# Substitutions in a minibinder against a GFA family protein

The target was a GFA family protein from a Rhodospirillaceae bacterium.

Target sequence: MPQEHKGGCLCGDIRYQVSSDPLVQCYCCCETCQGASGAPAVSWIAVRESGFEITAGKPVAYGSSPDVIREFCGHCGTALTYRNHGYPDDRFREALVAVTSVSLDNIEAFPPTELFHDNELPDWLPAEQLCPGAKRHHPKVGDHGQP

Starting binder sequence: GLRFRLRIISRKTGEILKEKIVEVNSFDEGLDELINLLEEFIEEIKKEEGYEEMKKELEEVIKMAKMVKEYSKEPGEVILEEGNFHVEMEPLN

Backbone model:
Amino acid sequence: MPQEHKGGCLCGDIRYQVSSDPLVQCYCCCETCQGASGAPAVSWIAVRESGFEITAGKPVAYGSSPDVIREFCGHCGTALTYRNHGYPDDRFREALVAVTSVSLDNIEAFPPTELFHDNELPDWLPAEQLCPGAKRHHPKVGDHGQP
Amino acid sequence: GLRFRLRIISRKTGEILKEKIVEVNSFDEGLDELINLLEEFIEEIKKEEGYEEMKKELEEVIKMAKMVKEYSKEPGEVILEEGNFHVEMEPLN
Repeated sequence: MPQEHKGGCLCGDIRYQVSSDPLVQCYCCCETCQGASGAPAVSWIAVRESGFEITAGKPVAYGSSPDVIREFCGHCGTALTYRNHGYPDDRFREALVAVTSVSLDNIEAFPPTELFHDNELPDWLPAEQLCPGAKRHHPKVGDHGQP
Repeated sequence: GLRFRLRIISRKTGEILKEKIVEVNSFDEGLDELINLLEEFIEEIKKEEGYEEMKKELEEVIKMAKMVKEYSKEPGEVILEEGNFHVEMEPLN
């Protein structure tokens, strides 16, 4: 049976469940993840939309660019989801949603193994110090890498 | 039903450019009302200076609203920003 993982925001208002294995487990170090979180990098898991469900509460949806919607708890501020609907062509029949991996109840379930945009980390946090041995990705301008 | 306050606000001036309270049966219907309000506003400003730039920005907001409708599973508040426009749908309870 597929294993279900549950999570939510700091205050408990918003609960969710993840019912499929992640396709990606990463840190995203890009400036928009930095701006949205106030952290030098954010740890995400990306799952198919069919494997993600809000089970309690209603997050705030924030759109600051045409391709990106982020959701967070309006009470406590916890970042929860990231969606970028400019996903790759034709072989992907279902959209992905990125979920903050440390908002899971079990933060050990899906440790990050990849880095996206690690060239945007501040000088005081080298990529090797953040995630030793991680596979590194630097999608080009106009590309929206997975978080 | 569900009641929402819809607003289009100038980021430059803070002025509320449009405001509407709607009562609907679902979150999806609330977003349909927001999209309708944005389309109505585009028509209202048709003869104003800077129309083409404002229209482009508002059309990007409509695209974002459609993305929220398609992918988000009943969020609470919706905040969409592009160019000079801050657009929001706020539940009233």

All structures and outcomes were computed predictions, and none was tested experimentally.

## 1. M67Q + E81K

The M67Q + E81K variant's predicted binding fell far below that of the starting design, which remained the template. Binder Met67, on helix 2, had rested against target residues Asp67 to Ile69 and Arg83 to His85, while binder Glu81, on strand 3, had hydrogen-bonded to target Tyr62. The variant could not be placed reliably, so lost hydrophobic packing and charge reversal were both possible causes.

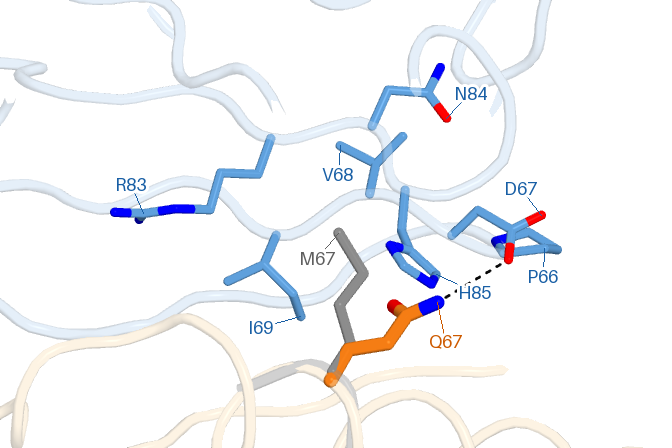
M67Q is shown with the old side chain gray, the new one orange, and target residues including Asp67, Ile69 and His85 blue. Throughout, dashed lines are the polar contacts of just the one model drawn; the description keeps to bonds found in a majority of the models.

## 2. G76S + E82I

G76S + E82I produced tighter predicted binding and became the template. In the binder's loop, Ser76 kept glycine's backbone hydrogen bond to target Pro59, and also packed against target Lys58 and bonded to its backbone. Binder Ile82 settled against target Ser65 and Pro66, which glutamate had only grazed. Either gain could have accounted for the improvement.

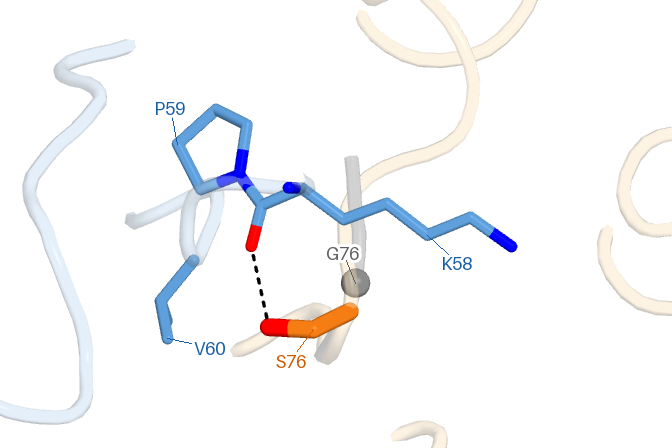
G76S is shown beside target Lys58, Pro59 and Val60.

## 3. Y71H + I79M

In the Y71H + I79M variant, the modelled interaction was weakened, and the template was kept. Binder Tyr71, on helix 2, had spanned target Glu49, Arg83, His85 and Ala95. The smaller histidine hydrogen-bonded to the first and touched the second but lost the others. Binder Met79 retained isoleucine's contacts and added target Phe72, making His71 the likelier liability.

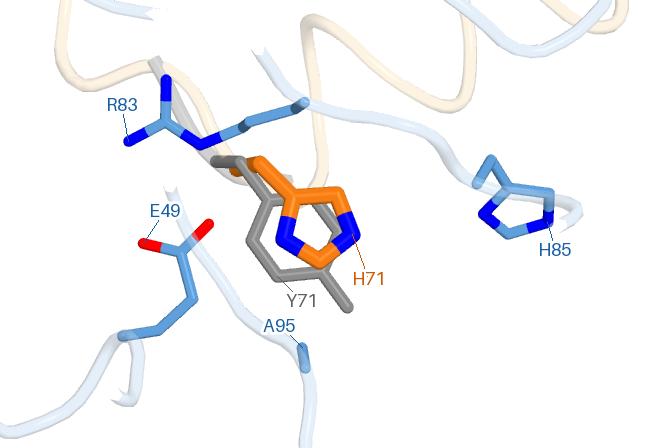
Y71H is shown with target Glu49, Arg83, His85 and Ala95.

## 4. I79Y + I82W

In silico, the I79Y + I82W variant's affinity was on par with the template, and it was not adopted. Binder Tyr79 kept the backbone bonds to target Ala61 and Gly63 but leaned on target Val60 instead of Tyr62. Binder Trp82 covered target Ser65 and Pro66, as isoleucine had, so the extra bulk brought no evident benefit.

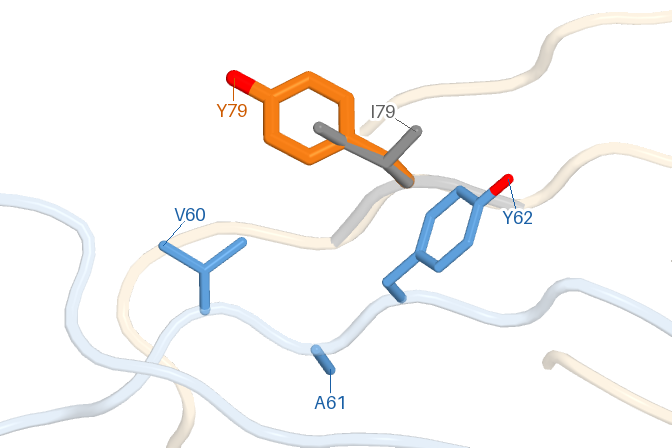
I79Y is shown against target Val60, Ala61 and Tyr62.

## 5. M64R + M67L

The M64R + M67L variant greatly underperformed the template in predicted binding and was discarded. On binder helix 2, Met64 had covered target Gly63, Pro66 and Ile69, sharing the last with binder Met67. No dependable binding arrangement emerged. A charge on this largely nonpolar patch was plausibly costly, although the shorter, branched leucine may also have contributed.

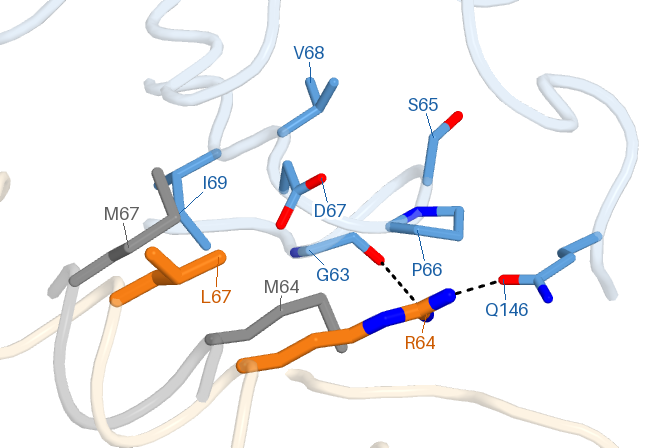
M64R + M67L is shown near target Gly63, Pro66, Asp67 and Ile69.

## 6. E60D + E77L

E60D + E77L yielded tighter computed binding and was carried forward. The contact partners did not change: binder Asp60 still met target Pro66, and binder Leu77 still lay on target Val60 with a backbone bond to target Ala61. Leucine may have suited the nonpolar valine better than glutamate did, but its effect was not isolated.

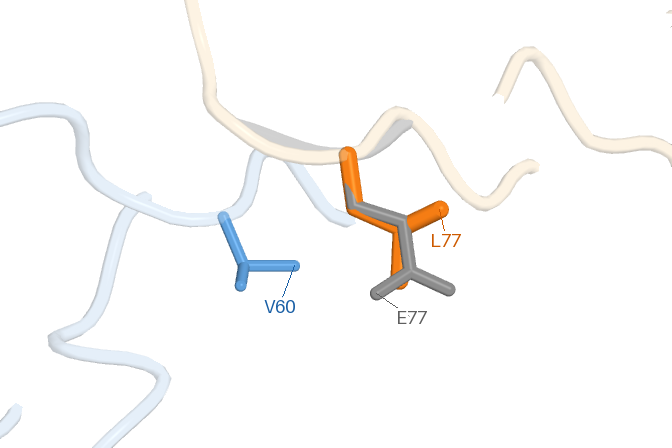
E77L is shown next to target Val60.

## 7. M67F + I79T

With M67F + I79T, the predicted interaction was weakened, and the template stood. Binder Phe67 reached the same target residues as methionine, but binder Met64 lost its contact with target Ile69. Binder Thr79 held its backbone bonds while losing target Tyr62. The rigid ring may have disturbed neighboring packing, or threonine may have offered too little nonpolar surface.

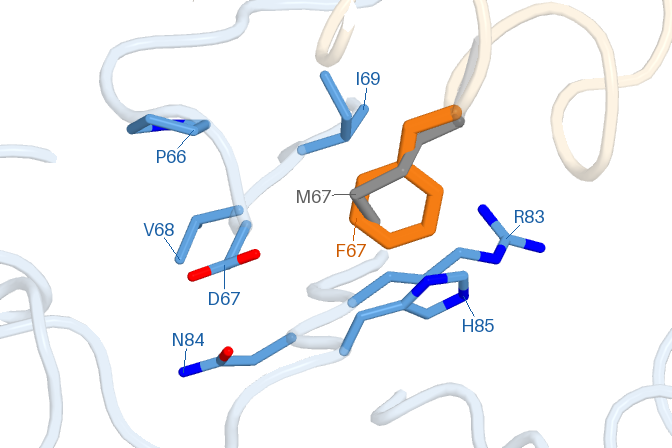
M67F is shown among target Asp67, Val68, Ile69, Arg83 and His85.

## 8. D60H + E81F

The D60H + E81F variant's computed affinity declined sharply relative to the template, and it was dropped. Binder His60 stayed on target Pro66. Binder Phe81 still touched target Tyr62 but could not hydrogen-bond to it, and binder Ile82 lost target Ser65. The missing polar bond was a plausible cause, though histidine could not be excluded.

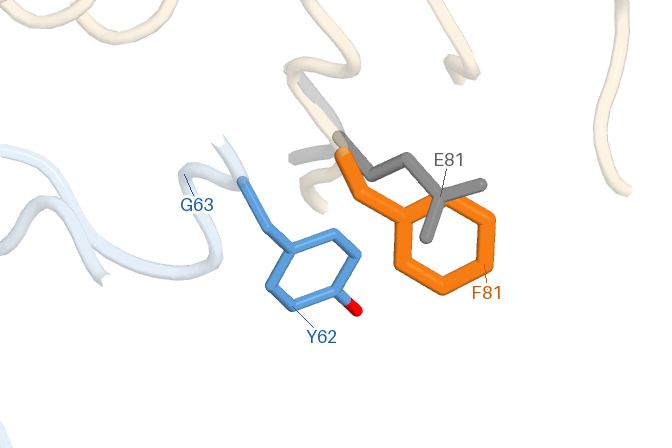
E81F is shown with target Tyr62 and Gly63.

## 9. S76N + I79T

The S76N + I79T variant underperformed the template in modelled binding and was set aside. The hydroxyl of binder Ser76 had bonded to the backbone of target Lys58 and Pro59, and the longer asparagine side chain made neither bond. Binder Thr79 again lost target Tyr62, so both substitutions removed contacts.

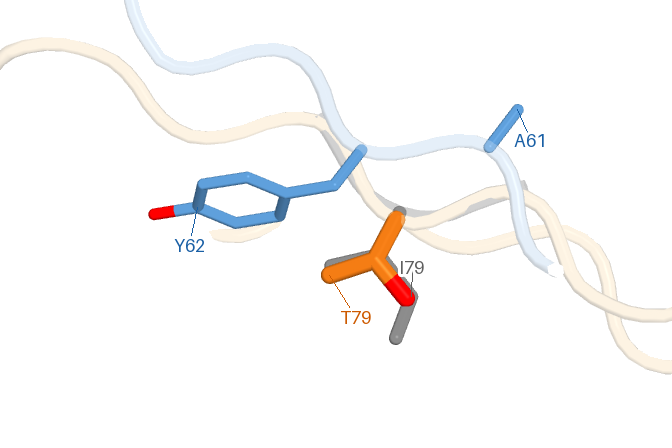
I79T is shown beside target Ala61 and Tyr62.

## 10. M64L + M67G

M64L + M67G gave weaker predicted binding and was not retained. Binder Leu64 kept target Gly63, Ser65 and Ile69, exchanging target Ser64 for Pro66 and Asp67. Binder Gly67, lacking a side chain, only brushed target Ile69 and His85. Losing methionine's broad coverage probably explained the decline.

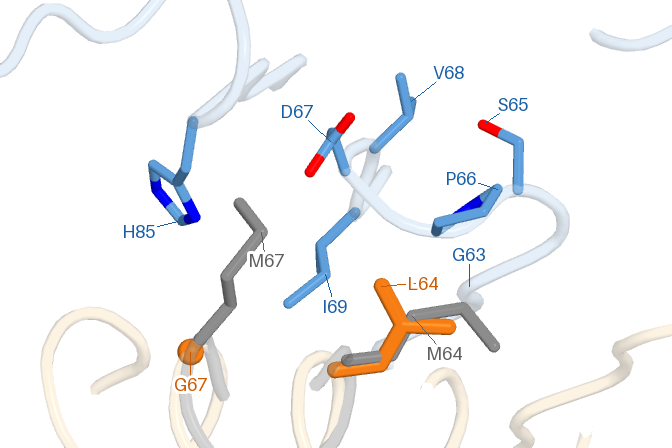
M64L + M67G is shown near target Gly63, Pro66, Ile69 and His85.

## 11. P75I + I79T

In the P75I + I79T variant, the computed interaction was weakened, leaving the template unchanged. Binder Ile75 added target Pro59 and Glu71 to proline's contact with target Ala61, and binder Thr79 kept target Tyr62 this time. The contacts did not explain the result; a more flexible loop or threonine's polarity might have.

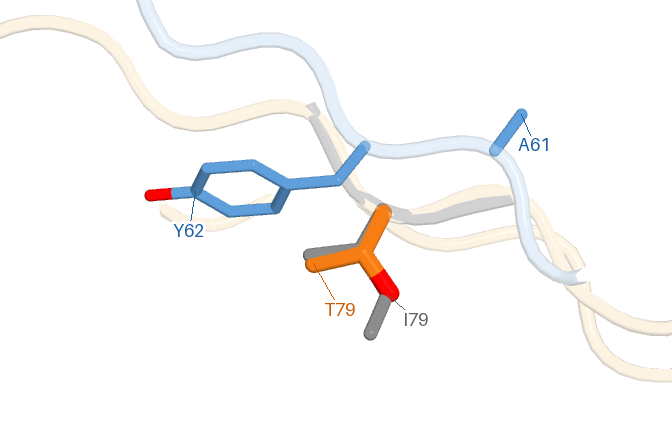
I79T is shown facing target Ala61 and Tyr62.

## 12. D60Y + I79M

In silico, the D60Y + I79M variant's affinity roughly matched that of the template, which was kept. Binder Tyr60 touched target Pro66, as aspartate had, and binder Met79 again added target Phe72. The apparent tolerance of methionine supported His71 as the liability in trial 3.

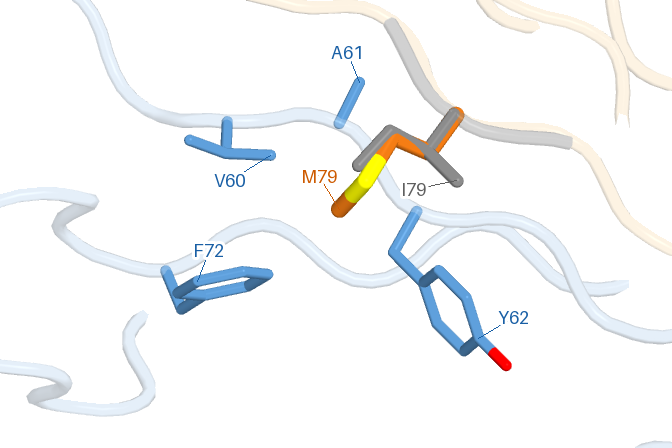
I79M is shown with target Val60, Ala61, Tyr62 and Phe72.

## 13. Y71H + E81R

The Y71H + E81R variant's predicted binding fell far short of the template's, and it was rejected. Binder Tyr71 and Glu81 had hydrogen-bonded to target His85 and Tyr62, respectively; the variant's placement was too uncertain to assign new contacts. As in trial 1, a large loss accompanied a positive charge at binder position 81, though again alongside another substitution.

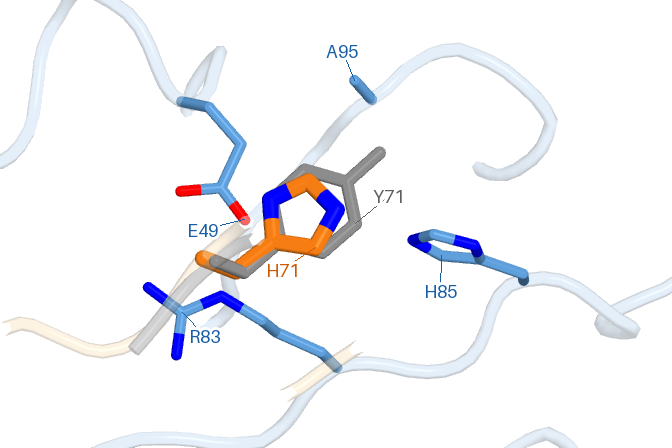
Y71H is shown among target Glu49, Arg83, His85 and Ala95.

## 14. E74K + I79N

E74K + I79N produced weaker modelled binding and was not carried forward. Glu74, in the binder's loop, had formed a salt bridge with target Lys58, whereas lysine hardly reached it, consistent with repulsion between like charges. Binder Asn79 kept isoleucine's contacts but set a polar amide against target Tyr62, possibly adding to the cost.

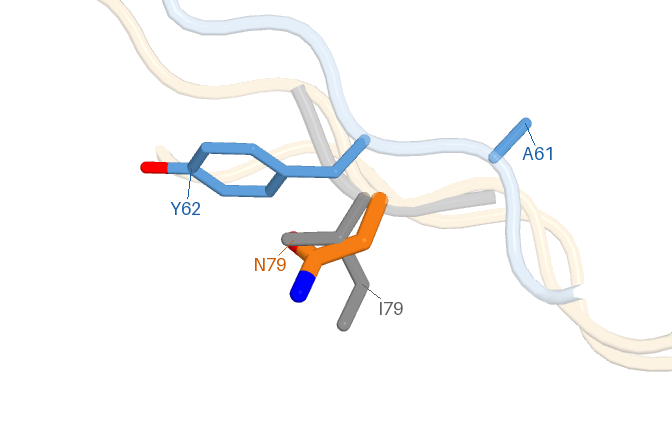
I79N is shown against target Ala61 and Tyr62.

## 15. L77M + I79V

In the L77M + I79V variant, the predicted interaction was preserved, and the template stayed in place. Binder Met77 and Val79 maintained the backbone bonds and still lay against target Val60 and Tyr62, respectively. Both positions appeared to accept hydrophobic side chains of differing shape.

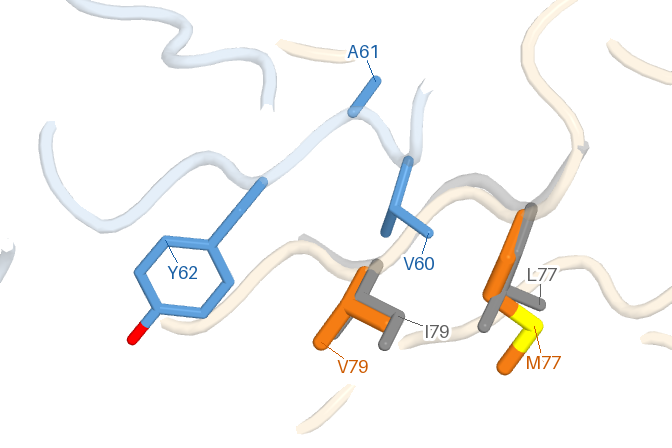
L77M + I79V is shown along target Val60, Ala61 and Tyr62.

## 16. S76A + V78S

The S76A + V78S variant's computed affinity declined relative to the template, and it was dropped. Binder Ala76 kept its backbone bond to target Pro59 but lacked serine's side-chain bonds to target Lys58 and Pro59, echoing trial 9. Binder residue 78 scarcely met target Ala61 in either design, although replacing valine could have destabilized strand 3.

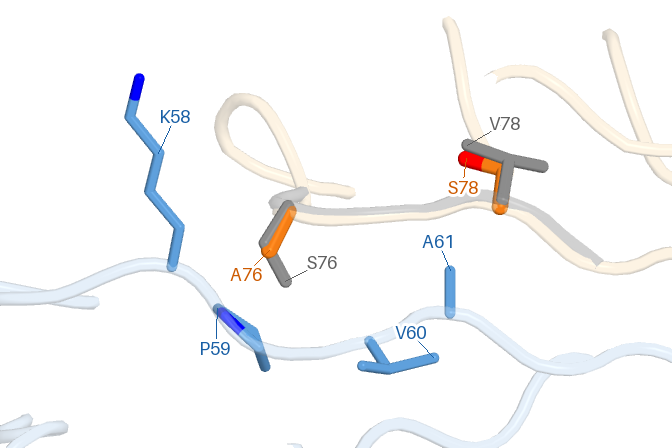
S76A + V78S is shown with target Lys58, Pro59, Val60 and Ala61.

## 17. S72V + E81D

The S72V + E81D variant outperformed the template in predicted binding and replaced it. Binder Val72 traded serine's hydrogen bond to target Glu71 for packing against that residue. Binder Asp81 preserved glutamate's contacts with target Tyr62 and Gly63. A shorter acid may have held its hydrogen bond with less loss of flexibility, but the contacts did not establish which substitution helped.

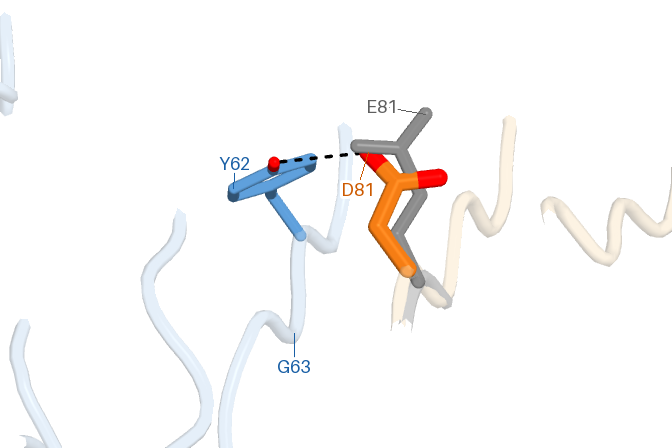
E81D is shown beside target Tyr62 and Gly63.

## Final design and target preferences

The best design came from trial 17, carried E60D + S72V + G76S + E77L + E81D + E82I, and was predicted to bind far better than the start.

Final binder sequence: GLRFRLRIISRKTGEILKEKIVEVNSFDEGLDELINLLEEFIEEIKKEEGYEEMKKELEDVIKMAKMVKEYVKEPSLVILDIGNFHVEMEPLN

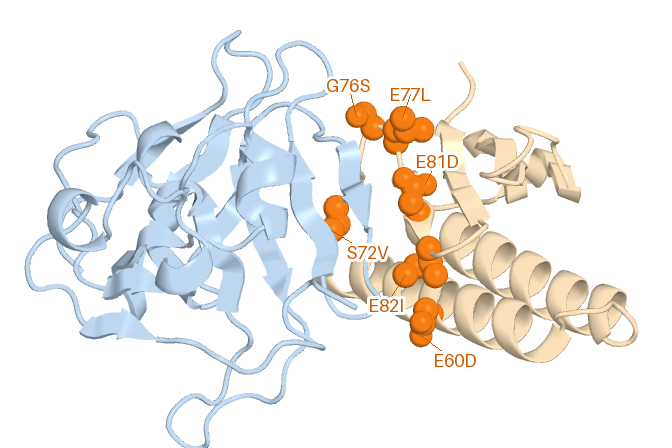
The final complex is shown with the target pale blue, the binder pale orange, and side chains differing from the start as orange spheres.

The predictions favored a binder that paired its backbone with target Pro59, Ala61 and Gly63 through positions 76, 77, 79 and 81. Along this stretch, they favored serine at 76 to bond with the target backbone, hydrophobic side chains at 77 and 79 against target Val60 and Tyr62, and an acid at 81 to hydrogen-bond with that tyrosine. On binder helix 2, Met64 and Met67 supplied flexible nonpolar packing around target Ile69, and binder Tyr71 covered target Arg83 and His85. Binder Lys63 and Glu74 complemented the charges of target Asp67 and Lys58, while binder positions 60 and 82 tolerated large aromatic residues.

The predictions disfavored variants that replaced binder Met67, Tyr71 or Ser76, placed a positive charge at 64, 74 or 81, introduced phenylalanine at 81, or put a small polar residue at 79. Because every trial combined two substitutions, these single-position preferences remained inferences.